The target was a VapC family toxin from a type II toxin-antitoxin system of Kocuria, possibly just one domain of the full protein. Its site combined strands and loops with a few helical residues, and offered both charged and nonpolar side chains.

Target sequence: MTSDNKRAPRFVIDTCVIVSALMGDTENDPHPKADASVFELTQGEEGKSRLVLPAIVIAELNGTGILGGTNKPQAERQKMHSAITGYLDGLHFIPAEVDWFTAQTAAALAYDHMLKPMDALIAATALTVQADALLTWDDHLLRLDGKPDFTVPVRKPVDGGGQGAFDLAGPGFDPLQN

Starting binder, a 72-residue minibinder: MIAVFDAIEEFVRRQMRETGLNLTPNEREFAEDFLFVALAQEGFNKKLGDPQAELEYYARKYYPDALAFAAR

In silico complex, binder last:
């Protein structure tokens, strides 16, 4: 017997982690978020972690804001939508349902921590699935880390800092090439 | 909880044996984690009664999905 600590950690993934991995950093971002996001998602592909996506992240990824707003030509929106769909089809993740009870947990978190509804739903999912961490770039979610009423660690993606990120990424890795 | 995860591992071993389906180690562990996530949400949100009896029911309910996602 050992129900032991060799199992891959379960990470709940915020929408912004997937967006940064797929779309890269903005022109004004002095530090690359994309490389760290790609590294964390690759760890899940390799089975070194288990990625858990709250079901609502699928809808959020295809929202008009992420697709570039209402002013983008439909052809550009279709390209992005196809890229997101193809990426998710190839990503090894566990979907976590967002039901009535998860929404009640999210309502309490939204009120207590002044979270936007989607952030609150993602945080509530991390609690209900007993995640080992919630990975996010969002400061509002990051401030949950260490709170007495939020038992899940919340942290930014890291690019394998002490592990040689180039070795783990490998030549030719690009989540958008598929 | 650790006891729940041991029961999930036993369930999956039994399913593999009974169906003859051979999962790779990574697929098996993924399926086990999938079932844990599903059962954790059922337990956390709905406060499951007898864990062993309800575990078998929910593991059977979600196992086809666990296999489908493990194979992706």
């Amino acid at each position: 017997m050992t129900s032991d600590n060799k199992r891959a950690p379960r990470f709940v993934i915020d929408t912004c982690v997937i967006v940064s991995a797929l779309m890269g950093d903005t022109e004004n971002d002095p530090h690359p978020k994309a490389d760290a996001s790609v590294f964390e998602l690759t760890q899940g592909e390799e089975g070194k972690s288990r990625l858990v996506l709250p079901a609502i992240v699928i809808a959020e990824l295809n929202g008009t804001g992420i697709l570039g707003g209402t002013n983008k030509p439909q052809a550009e929106r279709q390209k992005m939508h196809s890229a997101i769909t193809g990426y998710l089809d190839g990503l090894h993740f566990i979907p976590a349902e967002v039901d009535w009870f998860t929404a009640q947990t999210a309502a309490a978190l939204a009120y207590d921590h002044m979270l936007k509804p989607m952030d609150a739903l993602i945080a509530a999912t991390a609690l209900t699935v007993q995640a080992d961490a919630l990975l996010t770039w969002d400061d509002h979610l990051l401030r949950l880390d260490g709170k007495p009423d939020f038992t899940v660690p919340v942290r930014k993606p890291v690019d394998g800092g002490g592990q040689g990120a180039f070795d783990l990424a490998g030549p030719g890795f690009d989540p958008l090439q598929n | 909880m650790i006891a729940v995860f041991d029961a999930i591992e036993e369930f999956v071993r039994r399913q593999m044996r009974e169906t003859g389906l051979n999962l790779t180690p990574n697929e098996r562990e993924f399926a086990e984690d999938f079932l844990f996530v599903a059962l954790a949400q059922e337990g956390f949100n709905k406060k499951l009664g007898d864990p062993q009896a309800e575990l078998e029911y929910y593991a059977r309910k979600y196992y086809p999905d666990a296999l489908a996602f493990a194979a992706r």

All structures and binding effects described here were inferred by computation, and none was observed in an experiment.

The binder initially lay against the target mainly through its second helix. Its Glu9, Glu32 and Asp33 formed salt bridges with target Arg7, and Asp33 also paired with target Arg50. Binder Phe30, Phe34 and Phe69 covered the target stretch from His92 to Pro95, while Phe36, Val37 and Ala40 lay toward target Val129 and Gln130. Each candidate carried mutations in the binder and was compared with the working design, the best one found up to that point.

The first candidate combined F5W and A38R, and it was predicted to bind more tightly. Trp5, in the first helix, rested against target Arg7 as the phenylalanine had. In the second helix, Ala38 had made no lasting contact, whereas Arg38 formed a salt bridge with target Glu97 and a hydrogen bond to the backbone of target Pro95. Those bonds plausibly outweighed a lost one between binder Asn45 and target Thr102, although the larger ring of Trp5 may also have contributed. Both mutations entered the working design.

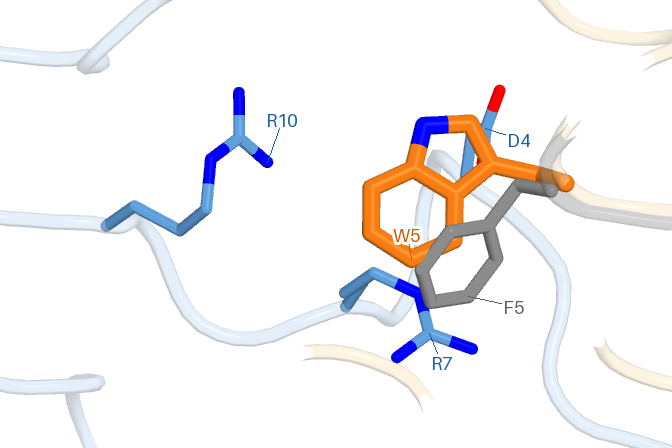
F5W near target Asp4, Arg7 and Arg10, with the old side chain in gray, the new one in orange and target residues in blue. Each close-up shows one of several predicted models, with close polar atoms joined by dashes; the text counts only contacts that most of the models share.

With P51S in a loop and A66Y in the third helix, the modelled interface deteriorated. Neither position engaged the target before or after. Elsewhere, binder Phe36 lost touch with target Gln130 and binder Phe69 gave up a backbone hydrogen bond to target His92, but the contacts did not reveal why. The working design stayed as it was.

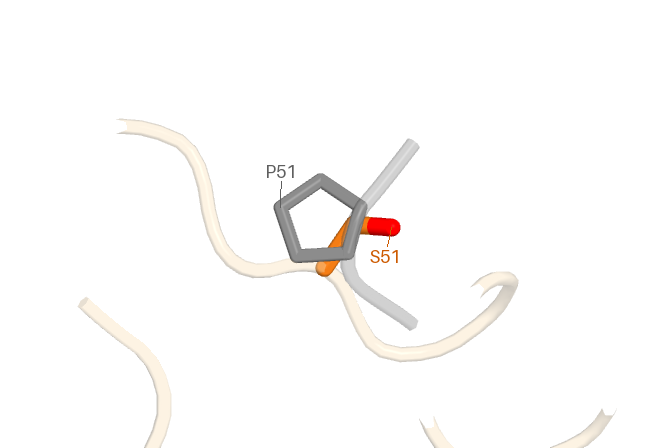
P51S, with no target residue near enough to be drawn.

Q15K and N45D together made the binder much less likely to bind, by the model. Position 15, in the first helix, remained clear of the target. Loop residue Asp45 gained a hydrogen bond to target Gln130, which Asn45 had lacked, but binder Phe30 came away from target Phe93 and Ile94. The new bond evidently did not compensate, though the contacts hardly explained so large a decline.

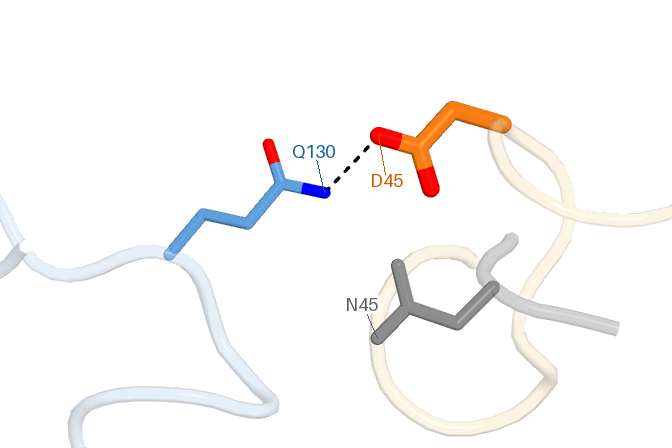
N45D beside target Gln130, with the old binder laid onto the new pose.

Next came F34S and V37A, which were predicted to be strongly deleterious. Both shrank nonpolar side chains in the second helix. Ser34 still touched target Ile94, but Ala37 no longer did and kept only target Val129. Binder Arg38 also lost its bond to the target backbone. The smaller residues probably left this hydrophobic patch poorly covered.

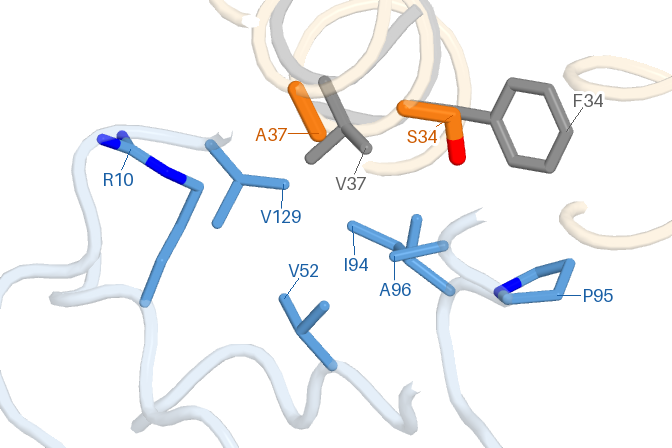
V37A and F34S among target Arg10, Val52, Ile94, Pro95, Ala96 and Val129.

The pairing of R13W with D33A was expected to hurt. Position 13, in the first helix, had no persistent partner in either form. Ala33 still lay against target Arg50 but could not form the aspartate's salt bridges with that residue and target Arg7. Binder Glu29 took up a bridge to Arg50, apparently an incomplete substitute for a carboxylate placed between the arginines.

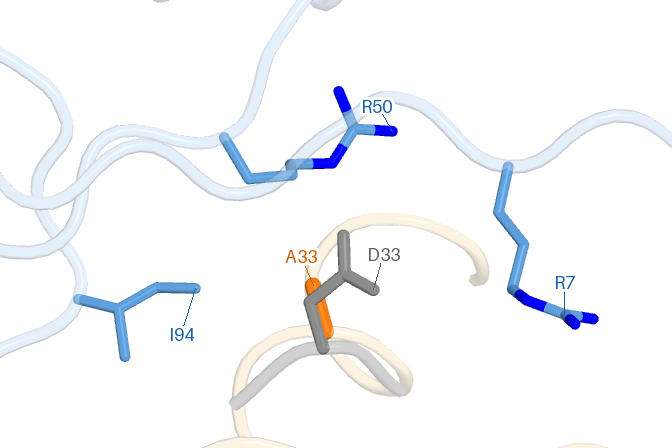
D33A with target Arg7, Arg50 and Ile94.

A candidate carrying E29F and A40L, both in the second helix, was far less likely to bind, by the model. Glu29 had grazed target Arg7 and Arg50, and Ala40 had sat against target Val129. The mutant could not be placed reliably, so its contacts were unknown. Losing an acid near the arginines or crowding the space at position 40 could each have been responsible.

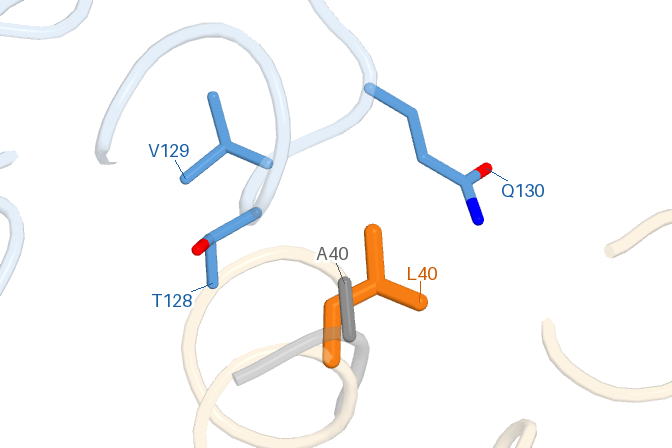
A40L near target Thr128, Val129 and Gln130.

E32R with V37I was predicted to bind much more weakly. Ile37 kept the valine's contacts with target Ile94 and Val129 and extended to target Arg10 and Val52. The charge reversal at position 32, however, removed a salt bridge to target Arg7, and binder Glu9 and Asp33 lost theirs to that arginine too. Disruption of this acidic cluster seemed the likelier cause, although the isoleucine was never tested alone.

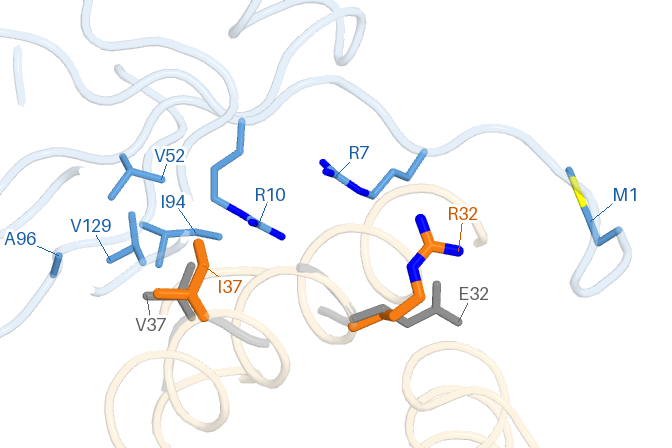
V37I and E32R with target Met1, Arg7, Arg10, Val52, Ile94, Ala96 and Val129.

When R13S was combined with F34M, the modelled interface deteriorated sharply. Ser13 stayed away from the target, and Met34 touched target Ile94 as Phe34 had. Farther along the helix, binder Ala40 and Gln41 both lost contact with target Val129. A rigid aromatic ring may have seated the helix better than either methionine or serine, but an indirect effect of R13S could not be excluded.

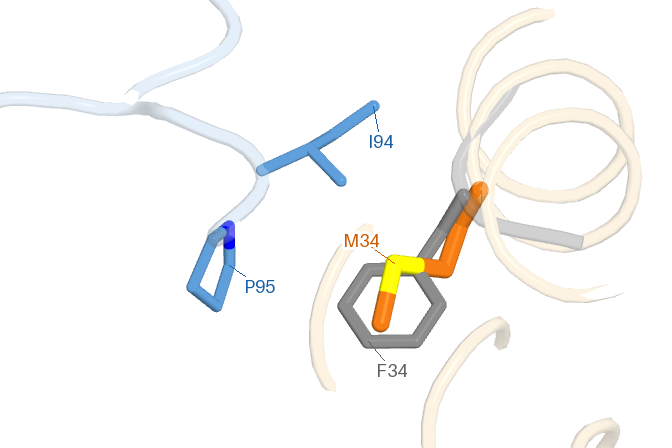
F34M beside target Ile94 and Pro95.

R13S appeared again alongside F36Y, and this pair was expected to hurt considerably. Ser13 again found no partner. Tyr36, in the second helix, stayed against target Arg10 and formed a hydrogen bond to target Gln130, where the phenylalanine had simply rested. Meanwhile, binder Phe30 left target Phe93 and Ile94, and binder Phe69 left target Pro95. The hydroxyl may have nudged the binder out of position, though the shared R13S left the cause uncertain.

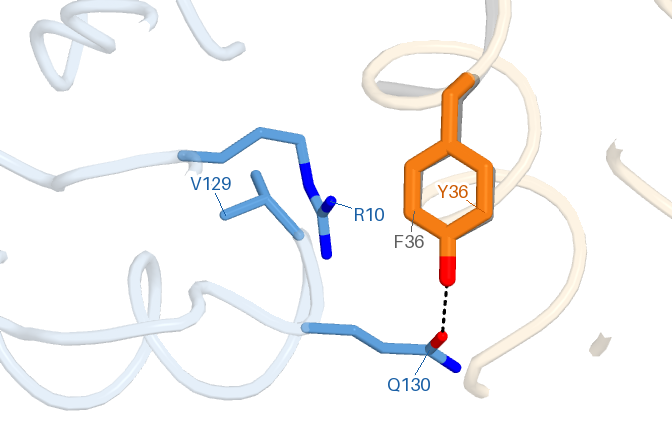
F36Y with target Arg10, Val129 and Gln130.

The mutations E29H and D33N were predicted to be severely deleterious, and no trustworthy placement of the binder emerged. Both removed negative charge from the helix face opposite target Arg7 and Arg50, where Glu29 had made glancing contact and Asp33 had formed salt bridges. Asparagine has nearly the shape of aspartate, so the result suggested that charge mattered here, without separating the two positions.

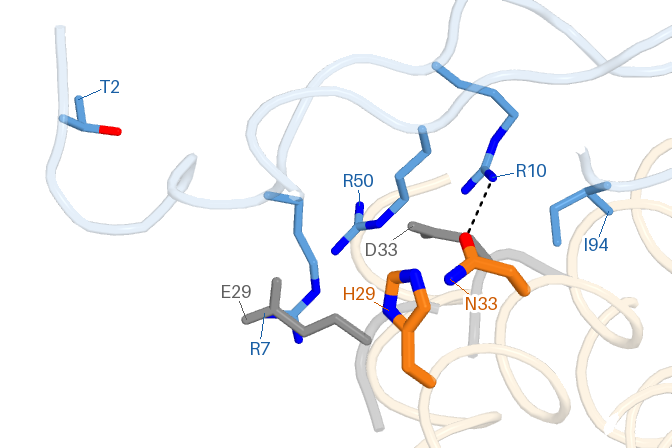
D33N and E29H near target Thr2, Arg7, Arg10, Arg50 and Ile94.

With D33Q and R72Y, the binder was predicted to bind more weakly. Gln33 exchanged the aspartate's salt bridges for hydrogen bonds to target Arg10 and the backbone of target Ala8. At the binder's C terminus, Tyr72 settled against target Leu91 and His92, in a region the arginine had only brushed. These neutral interactions seemed insufficient to replace the ion pairs.

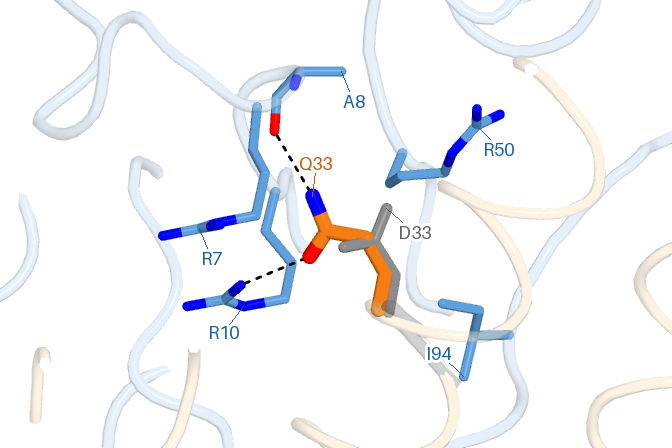
D33Q among target Arg7, Ala8, Arg10, Arg50 and Ile94.

The loop mutations L21Q and D50Y were predicted to be beneficial. Neither position held on to the target before or after, so direct contacts did not explain the gain. Binder Phe44 and Lys46 acquired backbone hydrogen bonds with target Gln130, perhaps because their loop settled differently. There were apparent costs too, as Lys46 approached the like-charged target Arg10 and binder Phe30 withdrew from target Phe93 and Ile94. Both mutations joined F5W and A38R in the working design.

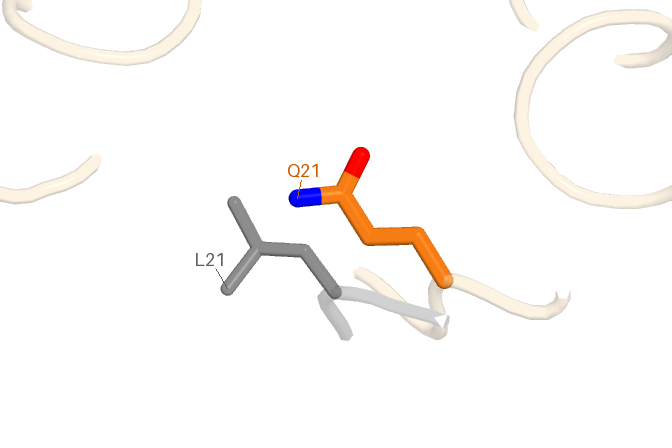
L21Q, which has no target residue close enough to show.

On that background, F36D and R72Y made binding far less likely, by the model. Asp36 formed salt bridges with target Arg10 and Arg50, replacing the ring that had lain against target Arg10 and Gln130. Tyr72 lost the arginine's hydrogen bond to the backbone of target Leu91. The whole binder shifted, and its Glu32 parted from target Arg7. An added acid near the arginines was thus no guarantee of improvement, possibly because this one cost an aromatic contact.

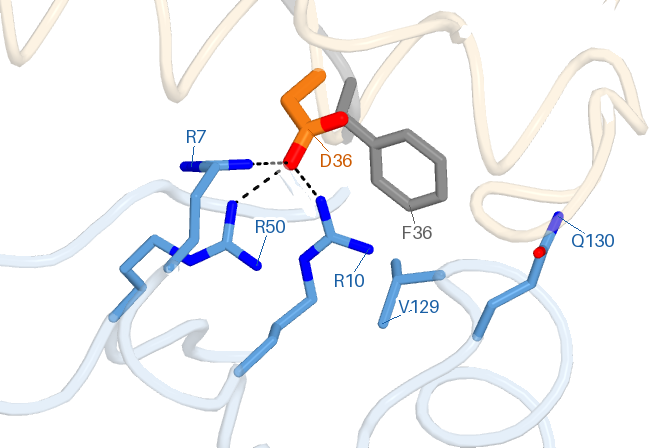
F36D with target Arg7, Arg10, Arg50, Val129 and Gln130.

D33E together with K46I was expected to hurt. Glu33 kept the negative charge but paired with target Arg10 instead of Arg7 and Arg50, suggesting that side-chain length mattered as well. In the loop, Ile46 retained the backbone bond to target Gln130 and removed the like charge near Arg10, but sacrificed the lysine's salt bridge with target Asp4. Binder Phe69 also lost its side-chain contacts with target His92, Phe93 and Ile94.

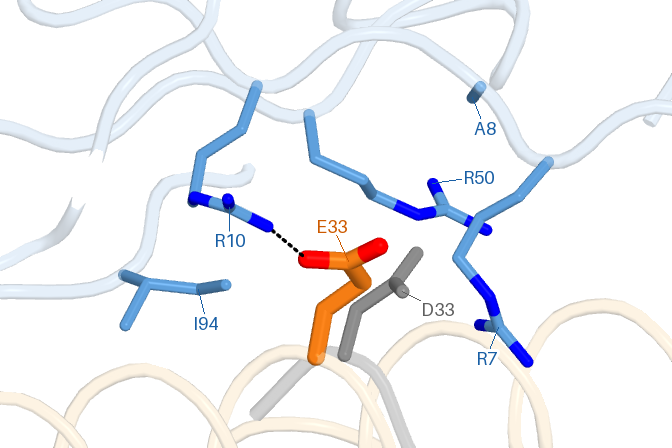
D33E among target Arg7, Ala8, Arg10, Arg50 and Ile94.

For E9Y and F69M, the prediction was weaker binding. Tyr9, in the first helix, leaned on target Arg7 but lacked the glutamate's salt bridge to it and hydrogen bond to target Ser3. In the third helix, Met69 kept the backbone bond to target His92, yet its side chain met target Pro95 in place of the phenylalanine's broad contact with target Arg50, His92, Phe93 and Ile94. Either loss could have accounted for the result.

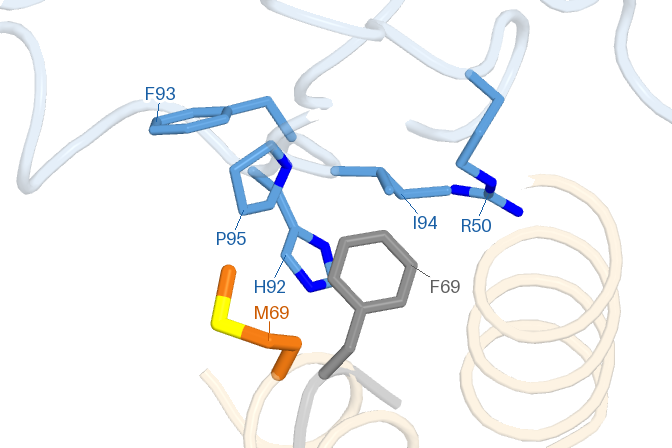
F69M with target Arg50, His92, Phe93, Ile94 and Pro95.

Under R38M and F69Y, the modelled interface deteriorated. Met38 only skimmed target Ile94 and Pro95, and its side chain could not donate the arginine's hydrogen bond to the Pro95 backbone. Tyr69 preserved most of the phenylalanine's contacts but lost target Arg50. The result was consistent with a useful role for Arg38, though it did not isolate one, and neither mutation was kept.

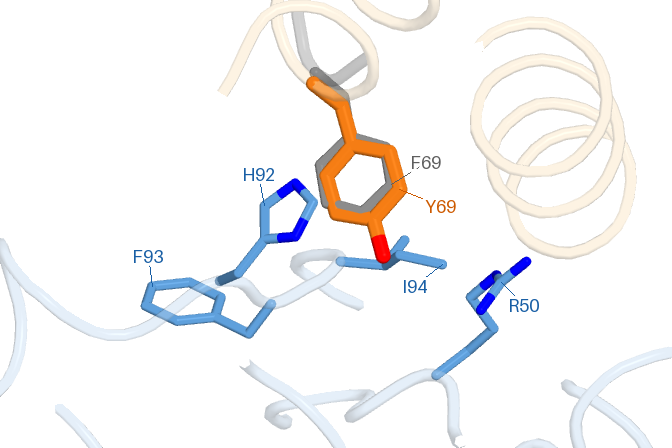
F69Y with target Arg50, His92, Phe93 and Ile94.

The best design overall therefore carried F5W, L21Q, A38R and D50Y. It was predicted to bind much more tightly than the starting binder, and its interface was modelled with confidence.

Final sequence: MIAVWDAIEEFVRRQMRETGQNLTPNEREFAEDFLFVRLAQEGFNKKLGYPQAELEYYARKYYPDALAFAAR

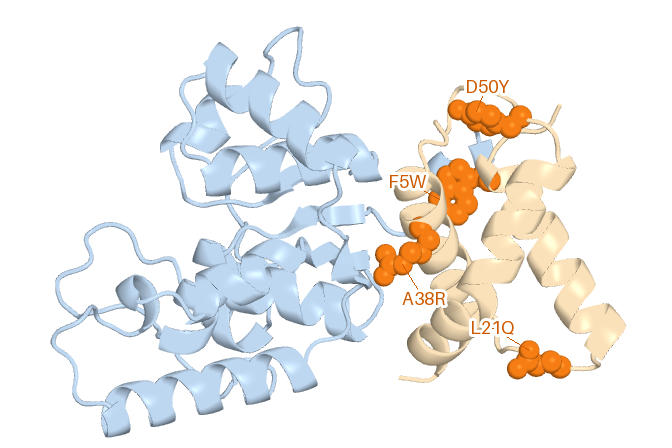
The whole final complex, with the target in pale blue, the binder in pale orange and side chains that differ from the start as orange spheres.

Because mutations always came in pairs, the preferences at single positions remained inferences. The predictions favored a binder that met target Arg7 and Arg50 with acids at positions 9, 29, 32 and 33, specifically aspartate at 33. They also favored nonpolar cover for the target surface around His92, Phe93, Ile94 and Val129, supplied by binder Phe30, Phe34, Val37, Phe69 and a small Ala40, with Phe36 against target Arg10 and Gln130. Around that core, the favored design placed Trp5 against target Asp4 and Arg7, bonded Arg38 and Gln41 to the target backbone at Pro95 and Glu97, and paired Lys46 with target Asp4. Gln21 and Tyr50 were favored together without touching the target.

The changes to avoid, by the model, were neutralizing or reversing the binder's acids, shrinking the side chains at positions 34 and 37, and replacing the phenylalanines at 34, 36 or 69, even with similar residues. New hydrogen bonds or salt bridges tended not to improve the prediction when they came at the expense of these existing contacts.